# Interface edits in a minibinder against a bacterial ribosomal subunit interface protein

The target is a bacterial ribosomal subunit interface protein, or possibly one domain of it.

Target sequence: MLAEDVKIRFSGFEPTQELRSAIYVLLNQLYLKSPSRSFVKVTFTLTNGIFEGVIKVTSTAENFVAKATDAHVANLSHKLVDAVHGQLEKWKSLRFDK

Its binding site is largely helical, mixing hydrophobic, polar and charged side chains. An 87-residue minibinder meets it with its first and third helices.

Starting design: DDDDEIFEKAMDIMLRILLSIVNQIAHDKNIDEKEKSSFISALSDLLKFAEDLLKKAKKKKADPKLIKQMEELKKLLERLLERLKSQ

Backbone model:
């Protein structure tokens, strides 16, 4: 059972159980690095052979959003997580500069 | 702590490899027995690494949430291997 604060939505395709589970584990890693009381939501949409993804991490402290596209949902998942992780690291560094 | 960061990075690496394998299997409907054996070998190596990592994390009393994630990754690897071997 993965954390209730992580939600994944798929539109235009149905993933295998293994793919869904692997993405959930990846998002939980991001969740652990996120601010307290964060909620992680990602939506994957397949349109005309191209996957689009939108990831949002919302919290009382800050919100992080990223969008990406890829021909492969696995690559897309990492692109989205890497983008939000970069935003998190920047946000954390600004807190420690004073 | 510093150990938790090391375990998190190791998990990220395993997940990148696993997601690549799952994606290849999903897109290649013509996998032959040689390719299937190669995927089983790679997944078996990942499972061994995950088991060793989980043992170390428990010994060092890593974050319980991180240990739970490692256990879920291990279960996912076991399930996928079982399905490939049964085919």
């Amino acid at each position: 059972m993965l954390a209730e604060d992580v939600k994944i939505r798929f539109s235009g395709f149905e993933p295998t159980q293994e793919l869904r589970s692997a993405i959930y584990v990846l998002l939980n890693q991001l969740y652990l690095k996120s601010p307290s009381r964060s909620f992680v939501k990602v939506t994957f949409t397949l349109t005309n052979g191209i996957f689009e993804g939108v990831i949002k991490v919302t919290s009382t402290a800050e919100n992080f959003v990223a969008k990406a596209t890829d021909a492969h949902v696995a690559n897309l998942s990492h692109k989205l997580v890497d983008a939000v992780h970069g935003q998190l690291e920047k946000w954390k560094s600004l807190r420690f500069d004073k | 702590d510093d150990d938790d960061e090391i375990f998190e990075k190791a998990m990220d690496i395993m997940l990148r490899i696993l997601l690549s394998i799952v994606n290849q299997i999903a897109h290649d409907k013509n996998i032959d027995e040689k390719e299937k054996s190669s995927f089983i070998s790679a997944l078996s190596d990942l499972l061994k690494f995950a088991e060793d990592l989980l043992k170390k994390a428990k010994k060092k009393k890593a974050d319980p949430k991180l240990i739970k994630q490692m256990e879920e990754l291990k279960k996912l690897l076991e399930r996928l291997l079982e399905r490939l071997k049964s085919q």

Binder helix 1 lies against target Leu19, Ala22, Val25, Leu26 and Gln29 and reaches a second patch at His72, Ala74, His78 and Asp82. Binder helix 3 follows the target from Glu18 to Leu32. All structures and binding effects are computed in silico, not measured. Each design is made from the best design so far and compared with it.

## Design 1: Leu66Val and Glu72Pro

In binder helix 3, Leu66 grazes target Leu32 and Glu72 grazes target Val25. With valine and proline in their places, predicted affinity decreases, and the starting design is retained. No reliable bound arrangement emerges. Proline may disrupt the helix because it lacks a backbone amide hydrogen, although its effect is not isolated.

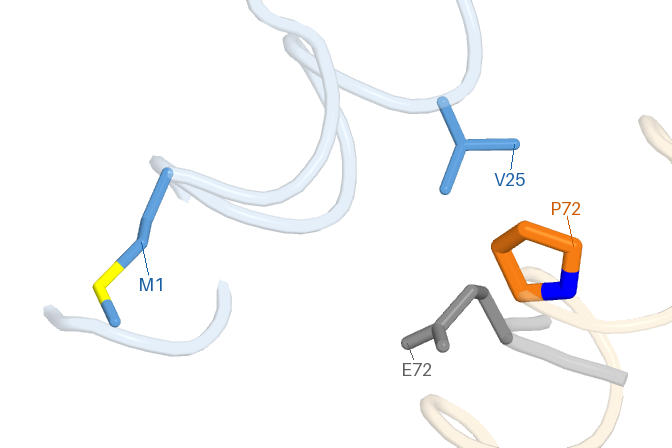
Glu72Pro near target Met1 and Val25, with the old side chain gray, the new one orange and target residues blue. The close-ups each come from a single predicted structure, whose polar contacts are dashed; the description keeps to bonds found in a majority of the models.

## Design 2: Leu19Phe and Leu76Phe

Phenylalanine replaces binder Leu19, which rests against target Ala22 and His78, and binder Leu76, which meets target Glu18, Ser21 and Ala22. The pair is predicted to be deleterious and is discarded. The new contacts are uncertain, but two aromatic rings converging on target Ala22 could crowd the helices apart.

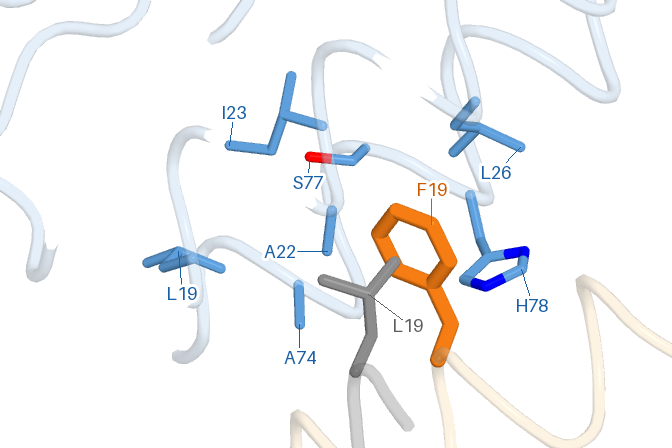
Binder Leu19Phe among target Leu19, Ala22, Leu26, Ala74 and His78.

## Design 3: Asn23Arg

Asn23 in binder helix 1 hydrogen-bonds to target His72 and lies against both it and Ala74. Predicted binding is weaker with arginine, so asparagine stays. The variant cannot be placed with confidence. A short amide plausibly fits beside this target loop better than a long, charged side chain.

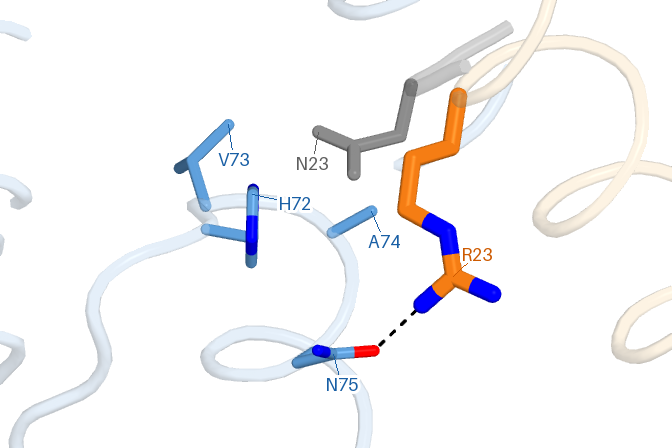
Asn23Arg beside target His72, Val73, Ala74 and Asn75.

## Design 4: Leu15Ile and Gln69Arg

Binder Leu15 contacts target Val25, Leu26 and Gln29. Binder Gln69 touches target Asn28, Gln29 and Leu32 and hydrogen-bonds to the Asn28 backbone. Substituting isoleucine and arginine lowers predicted affinity, and neither is kept. The complex is poorly defined; altered hydrophobic packing or loss of the hydrogen bond could be responsible.

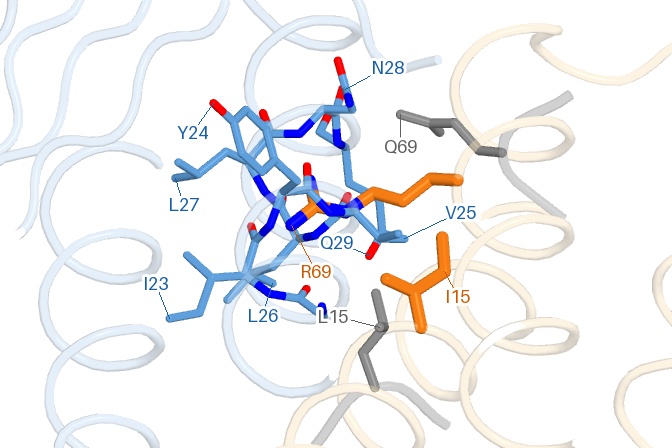
Leu15Ile and Gln69Arg laid onto the earlier design's pose, near target Val25, Leu26, Asn28 and Gln29.

## Design 5: Leu18Gln and Leu19Ile

In binder helix 1, Leu18 brushes target Ala22, while Leu19 sits against target Ala22 and His78. Changing them to glutamine and isoleucine weakens predicted binding, so both leucines remain. No dependable geometry results, but added polarity and different branching may each suit the nonpolar surface around Ala22 poorly.

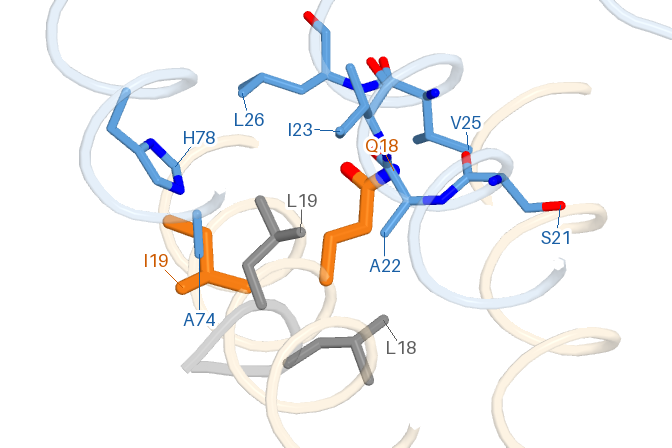
Leu18Gln and Leu19Ile overlaid on the earlier pose, with target Ala22, Val25 and His78.

## Design 6: Leu80Glu

Leu80 in binder helix 3 leans on target Glu18. Glutamate here is predicted to be deleterious and is not adopted. Its contacts cannot be assigned, though repulsion between neighbouring carboxylates is a likely cost.

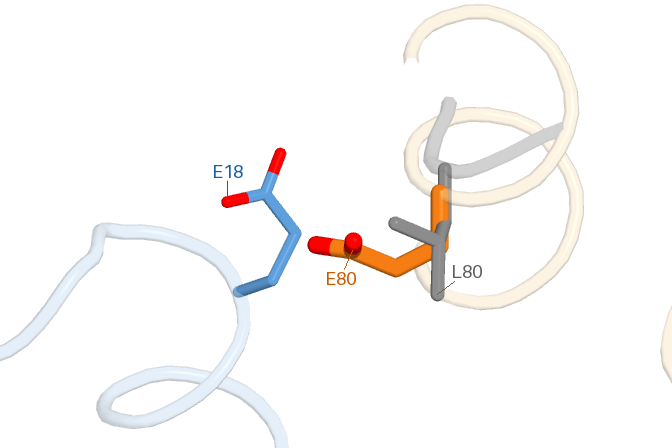
Leu80Glu superimposed on the earlier pose beside target Glu18.

## Design 7: Lys65Arg and Leu76Val

In binder helix 3, Lys65 contacts target Leu32, and Leu76 contacts target Glu18, Ser21 and Ala22. With arginine and valine, predicted affinity increases, making this the best design so far.

Arg65 still meets Leu32, while Val76 retains only Ser21. Elsewhere, binder Leu18 settles against target Ala22 and binder His27 against target His72. The smaller valine may let helix 1 sit closer, but neither edit can be credited alone.

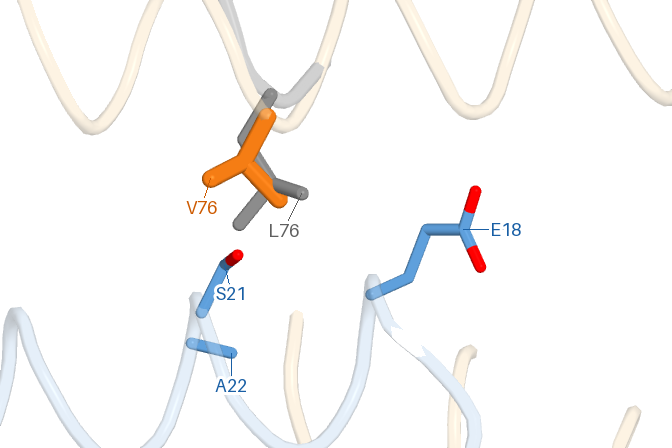
Leu76Val facing target Glu18, Ser21 and Ala22.

## Design 8: Leu73Ala and Arg83Ser

These edits shorten binder Leu73, which lightly touches target Val25, and binder Arg83, which lies against target Glu18 and forms a salt bridge with it. Predicted binding is weaker, and design 7 stands. The binding mode is uncertain. Serine cannot supply the charge pair, and alanine may remove support between the binder's helices.

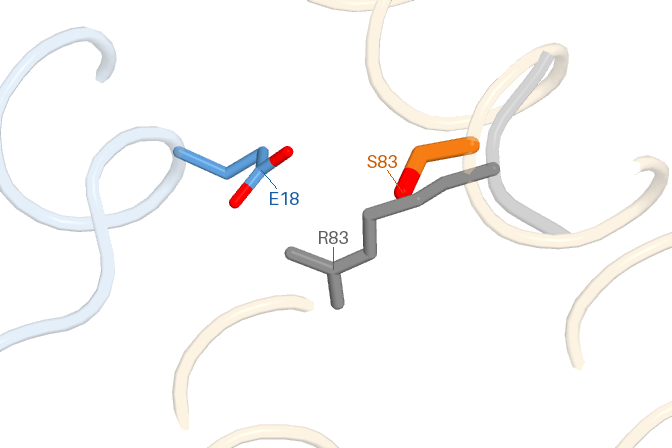
Arg83Ser opposite target Glu18.

## Design 9: Arg16Thr

Arg16 in binder helix 1 rests on target His78, hydrogen-bonds to it and forms a salt bridge with target Asp82. Threonine reduces predicted affinity and is set aside. Although no clear pose is obtained, a short, neutral side chain probably cannot replace those interactions.

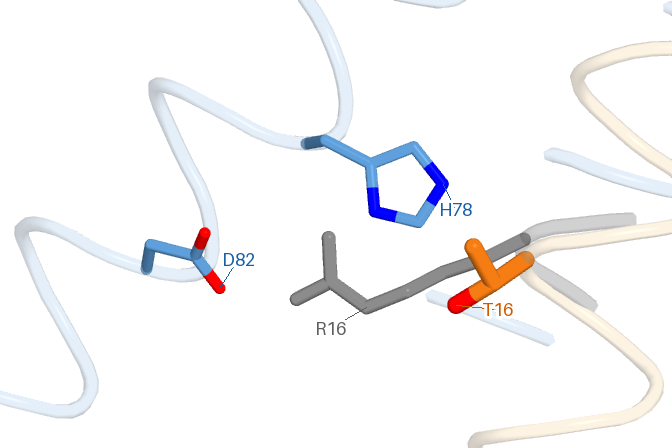
Arg16Thr with target His78 and Asp82.

## Design 10: Arg65Val and Leu80Lys

Toward opposite ends of binder helix 3, Arg65 meets target Leu32 and Leu80 meets target Glu18. Replacing them with valine and lysine decreases predicted affinity sharply, and both edits are dropped. The interface cannot be modelled reliably. Valine may fall short of Leu32, and any attraction between lysine and Glu18 appears insufficient to compensate.

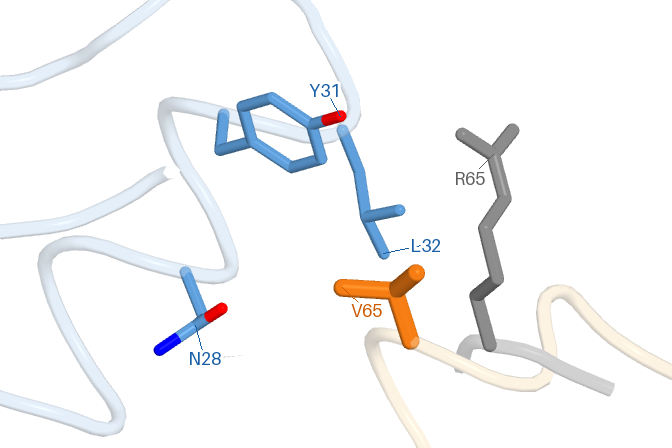
Arg65Val laid onto the earlier pose near target Asn28, Tyr31 and Leu32.

## Design 11: Leu66Val and Arg79Phe

In the best design so far, binder Leu66 sits against target Leu32, and binder Arg79 skims target Gln17 and Glu18. Predicted binding is much weaker with valine and phenylalanine, so neither is carried forward. Without a trustworthy pose, lost packing at Leu32 and a ring beside polar residues remain tentative explanations.

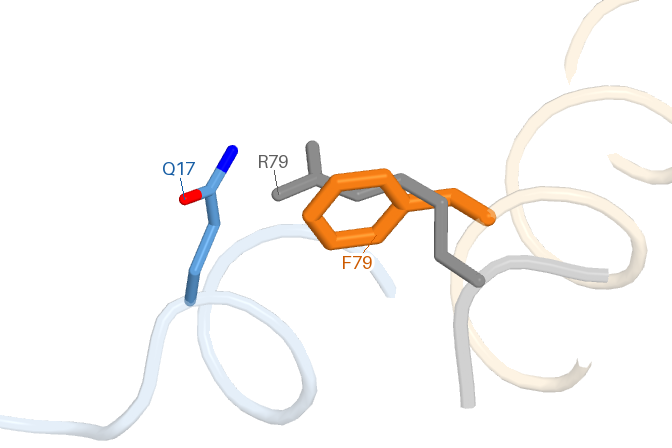
Arg79Phe near target Gln17.

## Design 12: Arg79Phe

Here phenylalanine alone replaces binder Arg79, at the fringe of target Gln17 and Glu18. The edit is predicted to be deleterious and is discarded. Its placement is unresolved, but a bulky hydrophobic ring may be ill suited to this polar edge. The larger loss in design 11 suggests that Leu66Val adds its own cost.

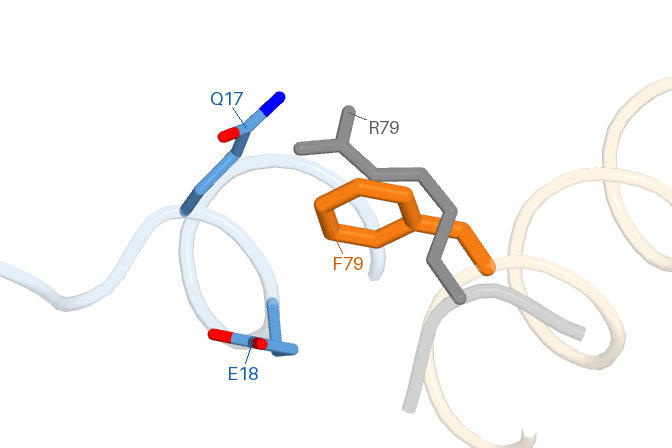
Arg79Phe alongside target Gln17 and Glu18.

## Design 13: Leu80Tyr

Tyrosine takes the place of binder Leu80, which contacts target Glu18. Predicted affinity falls, and leucine is retained. The bound geometry is doubtful; the rigid ring may fit the glutamate's aliphatic stem less well than leucine does.

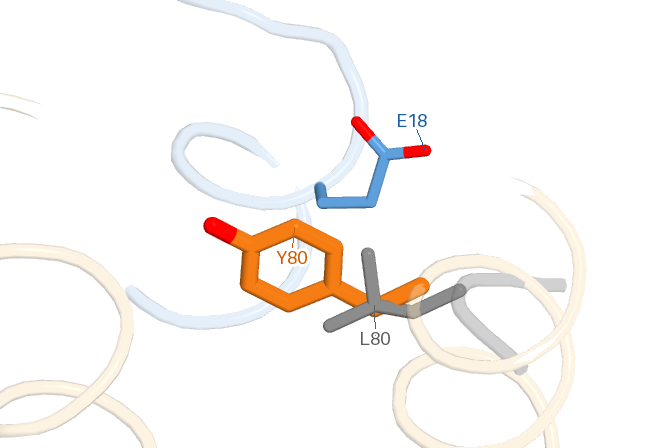
Leu80Tyr next to target Glu18.

## Design 14: Asp12His and Leu80His

Histidine replaces binder Asp12, in marginal contact with target Leu26 and Gln29, and binder Leu80, against target Glu18. The combination is predicted to be strongly deleterious and is not kept. No convincing complex is available to explain the size of the loss, although removing aliphatic packing at position 80 may contribute.

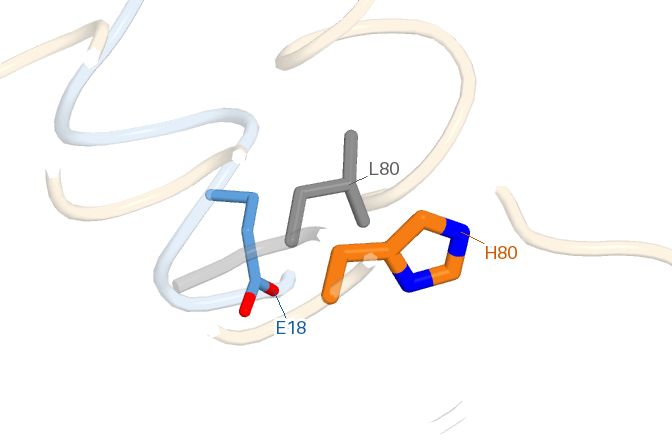
Leu80His overlaid on the earlier pose beside target Glu18.

## Design 15: Met11Gln and Leu80Met

Binder Met11 lies against target Gln29, and binder Leu80 against target Glu18. Glutamine and methionine at these positions give weaker predicted binding, leaving design 7 in place. The new contacts are undetermined. Greater polarity at position 11 or greater flexibility at position 80 could loosen packing.

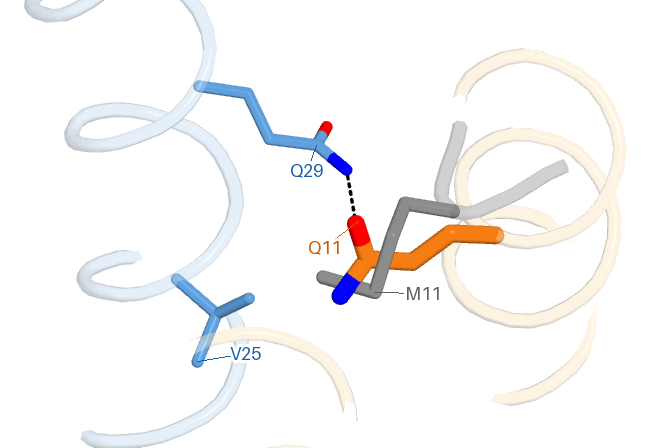
Met11Gln near target Val25 and Gln29.

## Design 16: Glu8Asp and Arg83Lys

Both edits preserve charge. Binder Glu8 only just reaches target Gln29 and Lys33, while binder Arg83 lies along target Glu18 in a salt bridge. The pair is predicted to be beneficial and is carried forward.

Asp8 hydrogen-bonds to Gln29 and forms a salt bridge with Lys33. Lys83 keeps the Glu18 salt bridge but loses the packing, and binder Leu19 gains contact with target Ala74. The polar bonds at position 8 are a plausible source of the gain, though the edits are not separated.

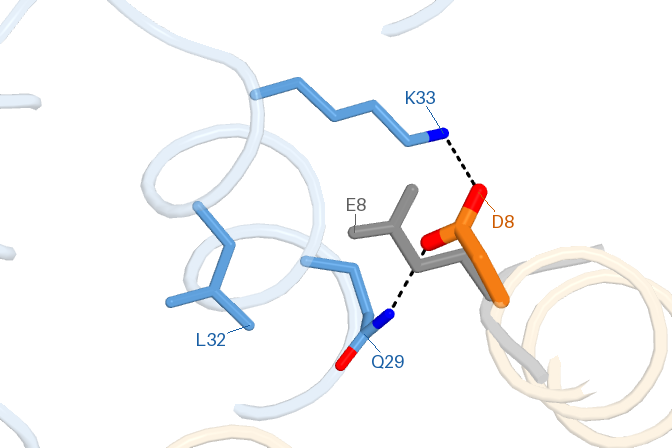
Glu8Asp with target Gln29, Leu32 and Lys33.

## Design 17: Gln69Asn

This edit removes one methylene from Gln69 in binder helix 3, which now rests against target Asn28. Predicted affinity increases greatly, and the variant becomes the best design so far.

Asn69 hydrogen-bonds to the backbone of target Val25 and to target Asn28 and Gln29, while nestling against Val25 and Asn28. Binder His27 gains a hydrogen bond to target His72, and binder Arg65 and Leu66 gain contacts with target Leu2 and Leu32, respectively. The shorter amide seems to align better with its partners, perhaps seating the whole binder more closely.

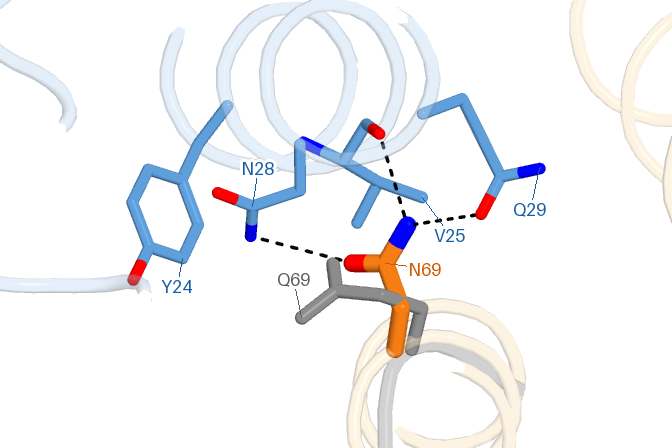
Gln69Asn among target Tyr24, Val25, Asn28 and Gln29.

## Design 18: Arg79Asn

Binder Arg79 now makes glancing contact with target Gln17 and Ser21. Asparagine is predicted to be roughly neutral, and arginine stays. Asn79 has no persistent target contact, suggesting that arginine contributes little here and that the earlier penalty comes from introducing phenylalanine.

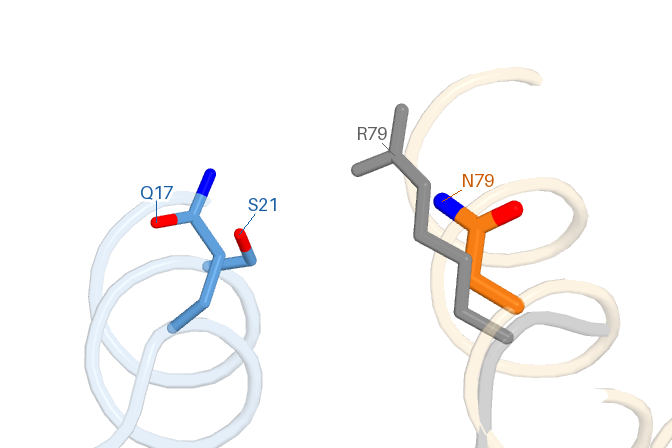
Arg79Asn near target Gln17 and Ser21.

## Final design: Glu8Asp, Lys65Arg, Gln69Asn, Leu76Val and Arg83Lys

Design 17 is the best overall, with much stronger predicted binding than the starting design and a confidently modelled interface.

Final sequence: DDDDEIFDKAMDIMLRILLSIVNQIAHDKNIDEKEKSSFISALSDLLKFAEDLLKKAKKKKADPRLIKNMEELKKVLERLLEKLKSQ

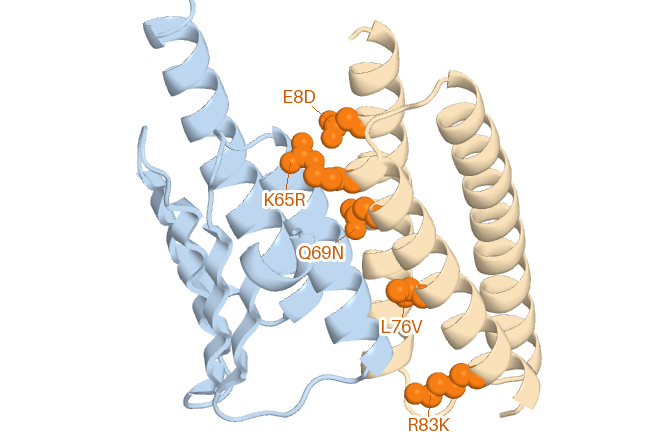
The final complex, with the target pale blue, the binder pale orange and side chains that differ from the start as orange spheres.

## What the predictions favor

The predictions favor a hydrophobic stripe on binder helix 1, where Leu15, Leu18, Leu19 and Val22 cover target Leu19, Ala22, Val25 and Leu26. On binder helix 3, they favor leucine at positions 66 and 80; every design replacing Leu80 has weaker predicted binding. A small valine at 76 is favored together with arginine at 65.

Around this core, polar side chains need the appropriate reach. The clearest single gain comes from binder Asn69, bonded to target Val25, Asn28 and Gln29, while binder Asn23 and His27 engage target His72. Complementary charges line the edges: binder Asp8 with target Lys33, binder Arg16 with target Asp82, and binder Lys83 with target Glu18. Binder position 79 accepts arginine or asparagine.

Single edits argue against threonine at binder position 16, arginine at 23, phenylalanine at 79, and glutamate or tyrosine at 80. Paired edits suggest, less certainly, avoiding aromatic or polar replacements in the aliphatic core, loss of the positive charge at 83, and proline within helix 3.